Nanobody variants against a Cro/C1-type helix-turn-helix protein

The starting design is a 120-residue nanobody set against the helices and loops of a Cro/C1-type HTH DNA-binding domain-containing protein from Bacillales. All structures and binding outcomes here are computer predictions rather than measurements.

Target sequence: MVIRIKLKEILSNKGISQKELKKMIDKKYYNGEDKFRTATISEIYNNQRKSINKNHLEMIYNTLELKSMDELIEVIEE

Starting design: QVQLQESGGGLVQPGGSLRLSCAASGFTFSYYRMYWVRQAPEKGLEWVSTIMARTGLDYYKDSVKGRFTVSRDNAKNTLYLQMNSLKPEDAAQYYCAADNFSGASTFDYRGQGTQVTVSS

Numbering runs sequentially along each chain. The binder's CDR2 loop gathers around target E65, with hydrogen bonds from the backbone of A53, R54 and T55. Binder Y35, D99 and F107 meet target K14, while D58, K61 and D62 form salt bridges with target K27, E20 and K23, respectively. Each mutant is compared with the parent sequence, meaning the best design up to that point.

1. What comes of R to P at position 33, in CDR1, with S to G at position 102, in CDR3? R33 contacts target E65 and L66 and forms a salt bridge with E71, while S102 only grazes target D70 and E71. The pair is predicted to improve binding, and this mutant becomes the parent sequence. P33 makes only glancing contacts and G102 no lasting ones, but binder Y31 and Y32 now engage target K67, and Y35 gains a hydrogen bond to target K14 as T106 loses one. A better seated CDR1 may outweigh the lost salt bridge, though neither edit can be credited alone.

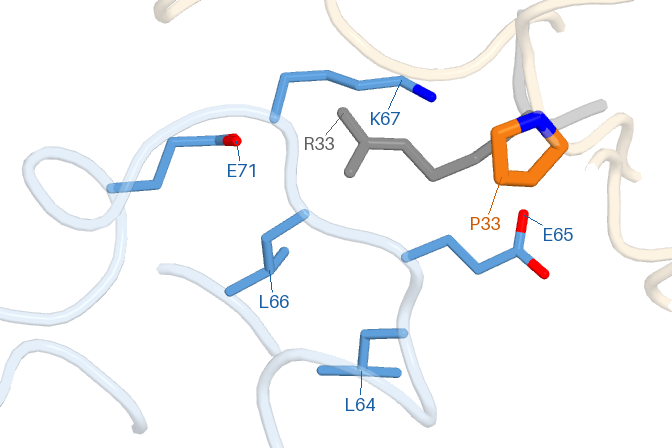
R to P at position 33 is shown near target E65, L66 and E71, with the old side chain gray, the new one orange and target residues blue. Only one of the repeated predictions is pictured each time, with dashes for its possible hydrogen bonds; the text goes by what most predictions agree on, which may be fewer bonds.

2. How does M to H at position 52 fare? This CDR2 methionine rests against target L64 and E65. The mutant is predicted to bind far worse. No reliable placement on the target emerges; a rigid, polar ring probably cannot fill the space beside L64 as a flexible, nonpolar chain does.

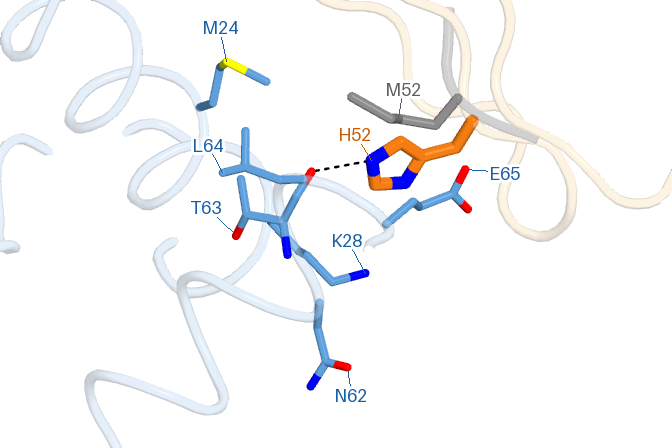
M to H at position 52 is shown with target M24, L64 and E65.

3. What does N to D at position 100 do? In CDR3, N100 lightly brushes target K14 and E71. Predicted binding is about the same, so the parent sequence stays. D100 forms a salt bridge with target K14 but lies near the negative E71, and binder F107 loses contact with K14. The gain and the costs plausibly cancel.

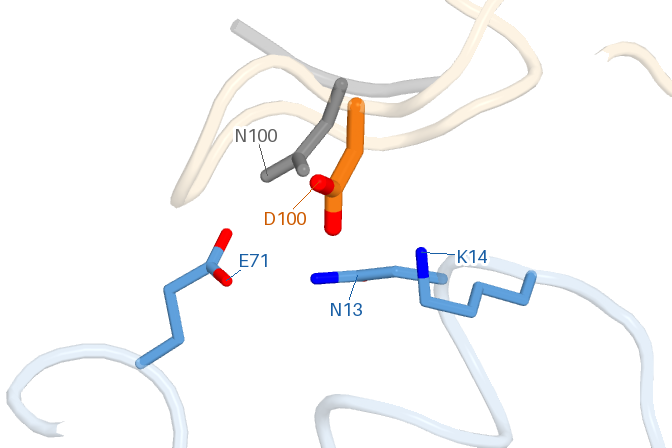
N to D at position 100 is shown with target N13, K14 and E71.

4. What about R to K at position 54? R54, in CDR2, lies against target E65 and hydrogen-bonds to it through the binder's backbone. The edit is favored by the calculation and is carried forward. Lysine keeps the positive charge and the same interactions, so the contacts do not explain the gain.

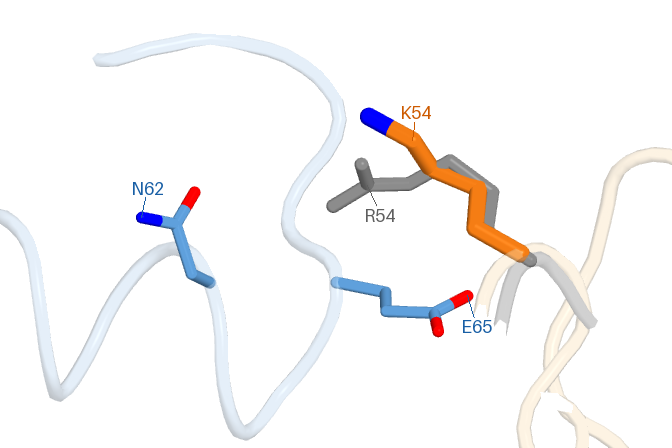
R to K at position 54 is shown beside target N62 and E65.

5. What follows from F to H at position 107? This CDR3 phenylalanine leans on target K14 and G15. The edit is predicted to impair binding. H107 instead contacts target N13 and hydrogen-bonds to its backbone, and the binder shifts: framework W47 leaves target I16 and E20 for K14, and L57 parts from target K28. The polar ring may favor a new partner at the expense of packing elsewhere.

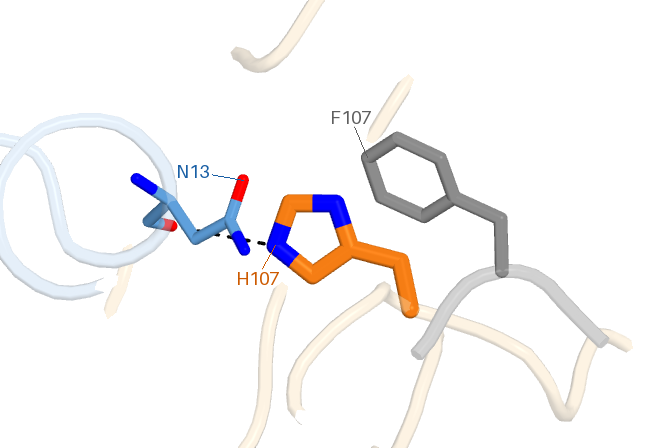
F to H at position 107 is shown near target N13, with the old binder laid onto the new pose.

6. How does K to W at position 54 combine with F to A at position 107? K54 engages target E65, and F107 covers target K14 and G15. This mutant is strongly disfavored by the calculation. Its position on the target is uncertain. Added bulk in CDR2 or lost packing in CDR3 could be responsible, and the two cannot be separated here.

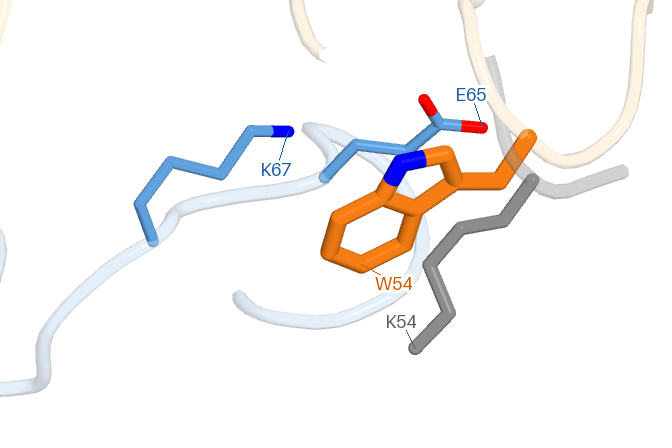
K to W at position 54 is shown with target E65 and K67.

7. What happens with M to S at position 52 and F to Y at position 101? M52 sits against target L64 and E65, while F101 in CDR3 has no consistent partner. The mutant is predicted to bind much worse. S52 hydrogen-bonds to target E65 but does not reach L64, and Y101 skims target K67. The backbone bonds from binder Y31 and A53 also disappear. Lost methionine packing is a likely cause, although a cost from Y101 cannot be excluded.

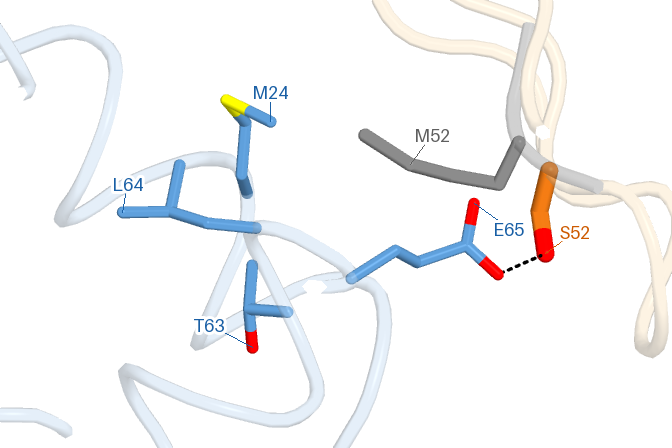
M to S at position 52 is shown with target M24, T63, L64 and E65.

8. What of M to F at position 52 with A to R at position 53? M52 touches target L64 and E65, and the backbone of A53 bonds to that same glutamate. Together the edits are predicted to impair binding severely. There is no dependable pose to inspect, but bulky neighbors might crowd the turn that holds target E65.

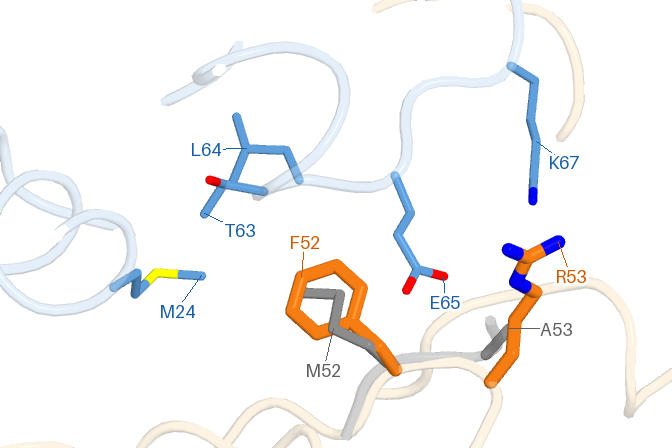
M to F at position 52 and A to R at position 53 are shown near target L64 and E65, with the mutant laid onto the earlier pose.

9. Where do T to E at position 55 and F to N at position 107 lead? T55 hydrogen-bonds to target E65 through both backbone and side chain, and F107 rests on target K14 and G15. The calculation strongly disfavors the pair. No clear bound arrangement results. Repulsion between binder E55 and target E65 may contribute, as may a polar group at position 107.

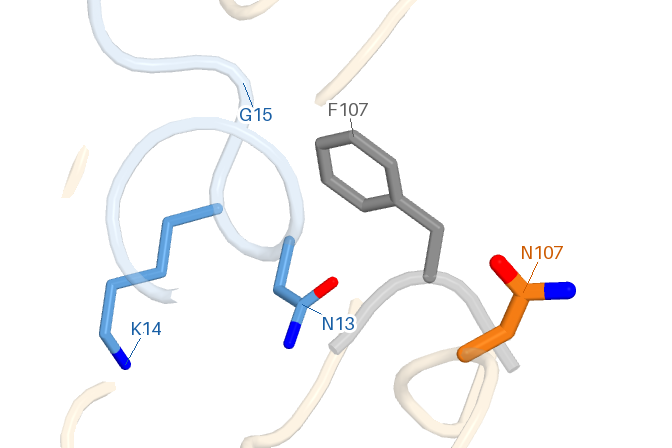
F to N at position 107 is shown near target N13, K14 and G15, with the mutant laid onto the earlier pose.

10. What is the effect of Y to M at position 35 with G to R at position 102? Y35, in CDR1, lies against target K14 and hydrogen-bonds to it, while G102 just grazes target E71. This mutant is predicted to bind better and becomes the parent sequence. M35 keeps the packing without the hydrogen bond, and R102 finds no stable partner. Binder D99 now presses against target K14, and N100 bonds to target K14 and the backbone of L64. The slimmer methionine may let CDR3 settle closer, but either edit could be responsible.

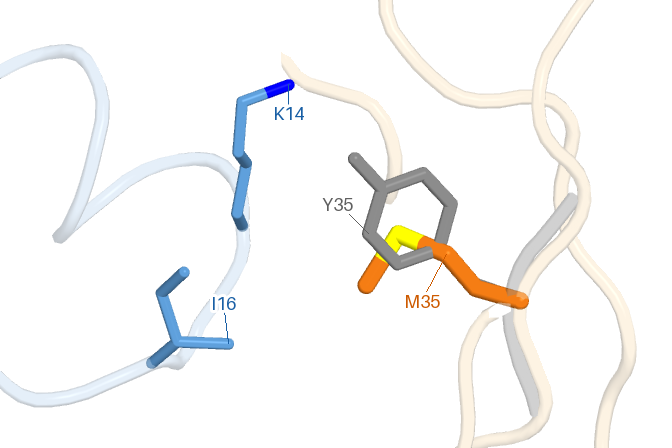
Y to M at position 35 is shown beside target K14 and I16.

11. How does T to R at position 55 fare? The backbone and hydroxyl of T55 both bond to target E65. The mutant is predicted to bind far worse. It yields no trustworthy pose, even though arginine could in principle pair with glutamate. Fit within this turn probably matters more than opposite charge.

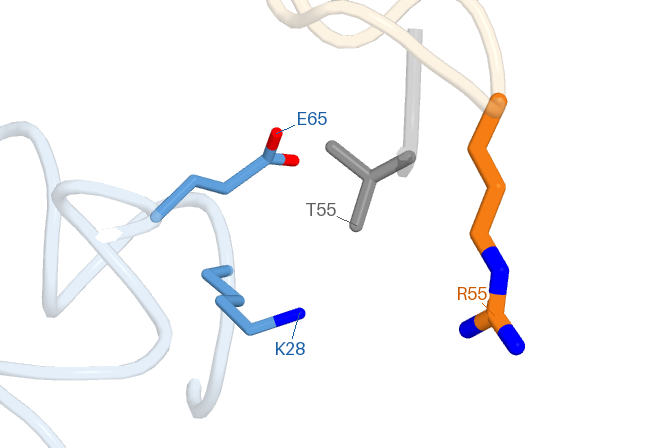
T to R at position 55 is shown near target K28 and E65, with the mutant laid onto the earlier pose.

12. And T to Y at position 55? This replaces the same threonine bonded to target E65. The edit is disfavored by the calculation. Y55 keeps the backbone bond and lies across target K28 and E65, but the side-chain bond is gone, and binder N100 loses contact with target K67. Tyrosine's hydroxyl probably sits too far out to stand in for threonine's.

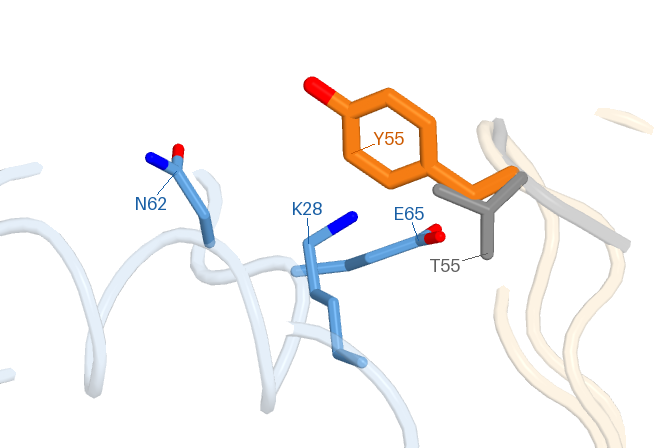
T to Y at position 55 is shown with target K28, N62 and E65.

13. What does F to V at position 107 do? In the current parent sequence, F107 touches target G15. Predicted binding is essentially unchanged, and the edit is not kept. V107 has no persistent contact, while binder W47 picks up target G15. That compensation may explain why a smaller nonpolar residue is tolerated.

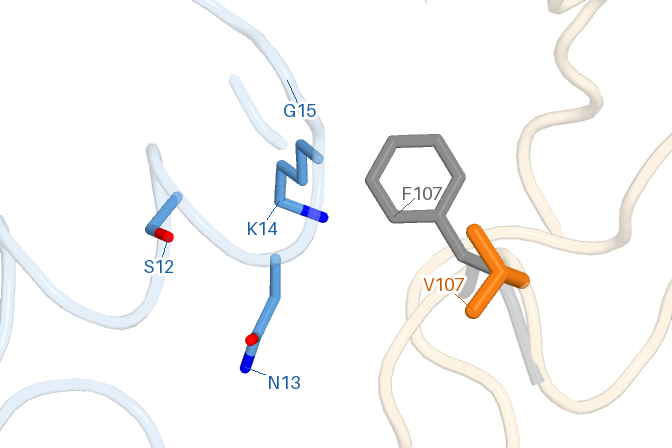
F to V at position 107 is shown with target N13, K14 and G15.

14. What comes of M to L at position 35 with M to T at position 52? M35 meets target K14, and M52 meets target L64 and E65. The pair is predicted to impair binding greatly. L35 no longer holds target K14. T52 touches and hydrogen-bonds to target E65 but misses L64, and binder T55 loses its side-chain bond. These branched residues may lack methionine's reach, though their separate costs are unknown.

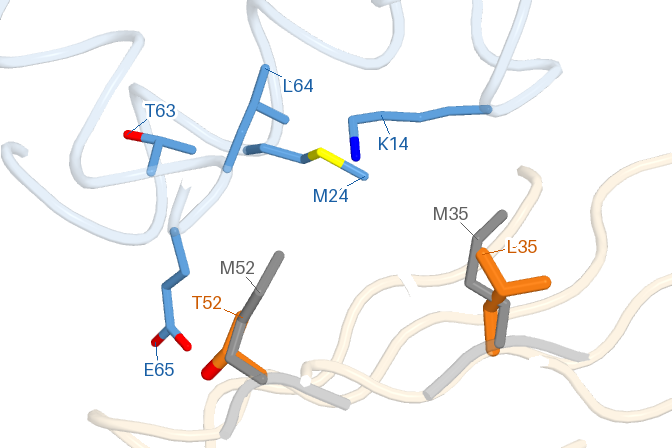
M to L at position 35 and M to T at position 52 are shown with target K14, L64 and E65.

15. What about Y to D at position 31 with S to Y at position 105? Y31, in CDR1, rests on target K67 and bonds to it through the binder's backbone, while S105, in CDR3, touches target N13. The mutant is predicted to bind worse. D31 retains only the backbone bond. Y105 keeps contact with target N13 and adds a backbone bond, but binder T106 loses its bond to that residue. Giving up aromatic packing on the lysine without gaining a salt bridge may be part of the cost.

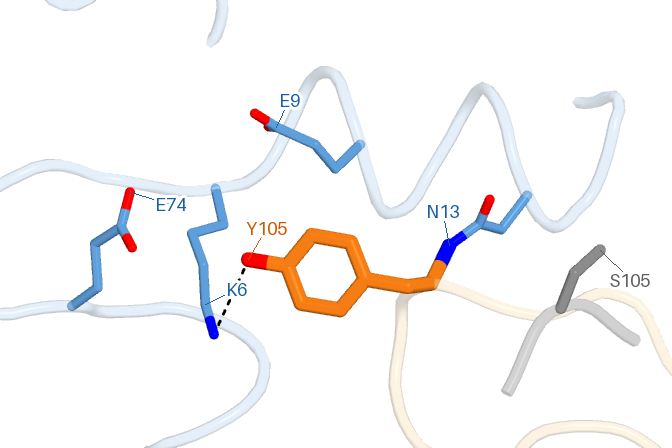
S to Y at position 105 is shown near target K6, E9 and N13, with the old binder laid onto the new pose.

16. What follows from Y to R at position 31 and L to K at position 57? Y31 lies against target K67, and L57, in CDR2, against target K28. This combination is heavily disfavored by the calculation. No convincing pose is found. Each edit brings a positive charge toward a target lysine, so repulsion at either site is plausible.

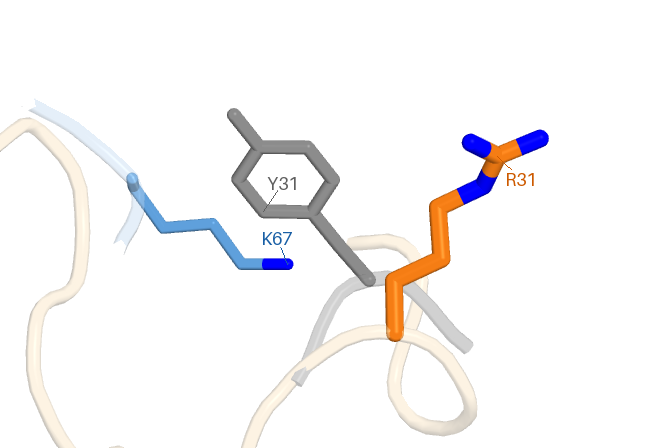
Y to R at position 31 is shown beside target K67.

17. What happens with T to H at position 55? T55 holds target E65 by backbone and side-chain hydrogen bonds. The mutant is predicted to bind much worse. H55 has no lasting contact and the binder shifts, separating Y32 from target K67, M35 from target K14 and N100 from target L64. A poor fit in this turn seems able to unsettle the other loops.

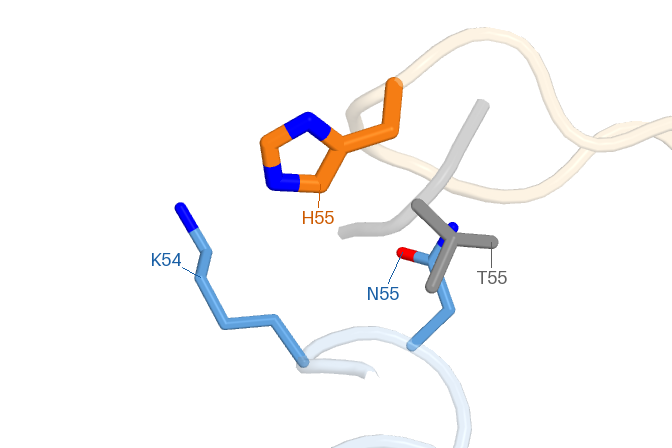
T to H at position 55 is shown near the target's own K54 and N55, with the old binder laid onto the new pose.

The best design overall is mutant 10, which is predicted to bind far better than the start and has a confidently modelled interface. Relative to the start, it carries R to P at position 33, Y to M at position 35, R to K at position 54 and S to R at position 102.

Final design: QVQLQESGGGLVQPGGSLRLSCAASGFTFSYYPMMWVRQAPEKGLEWVSTIMAKTGLDYYKDSVKGRFTVSRDNAKNTLYLQMNSLKPEDAAQYYCAADNFRGASTFDYRGQGTQVTVSS

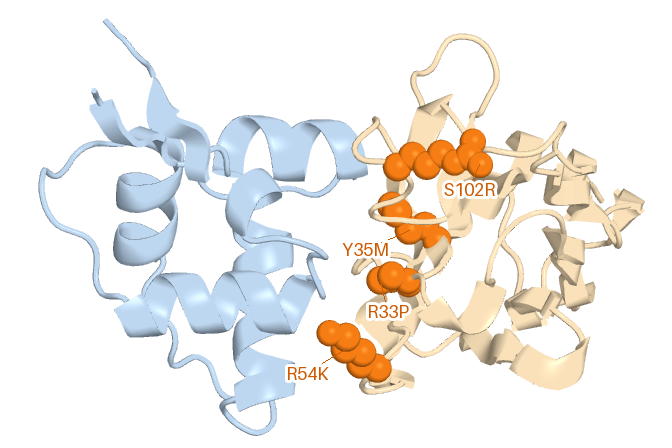
The final complex is shown with the target pale blue, the binder pale orange and side chains that differ from the start as orange spheres.

What does this target want from a binder? The predictions favor a CDR2 turn whose backbone at positions 53 to 55 bonds to target E65, with a small hydroxyl-bearing threonine at 55 and a flexible, nonpolar methionine at 52 reaching target L64. Lysine is preferred to arginine at 54. Around target K14, the favored design combines packing from M35, a negative charge from D99 and a hydrogen bond from N100. Binder P33, M35 and R102 all arrive in paired edits, so their individual worth is unresolved.

Elsewhere, the favored interface lays aromatic or nonpolar side chains along target lysines: binder Y31 and Y32 on K67, L57 on K28 and Y59 on K27. It also retains W47 against target I16 and E20, and the salt bridges from binder D58, K61 and D62, although these positions are not varied. Binder position 107 accepts phenylalanine or valine. The predictions argue against polar residues at 107, large side chains at 55, short or ring-shaped replacements at 52 and, more tentatively, charged residues at 31 and 57.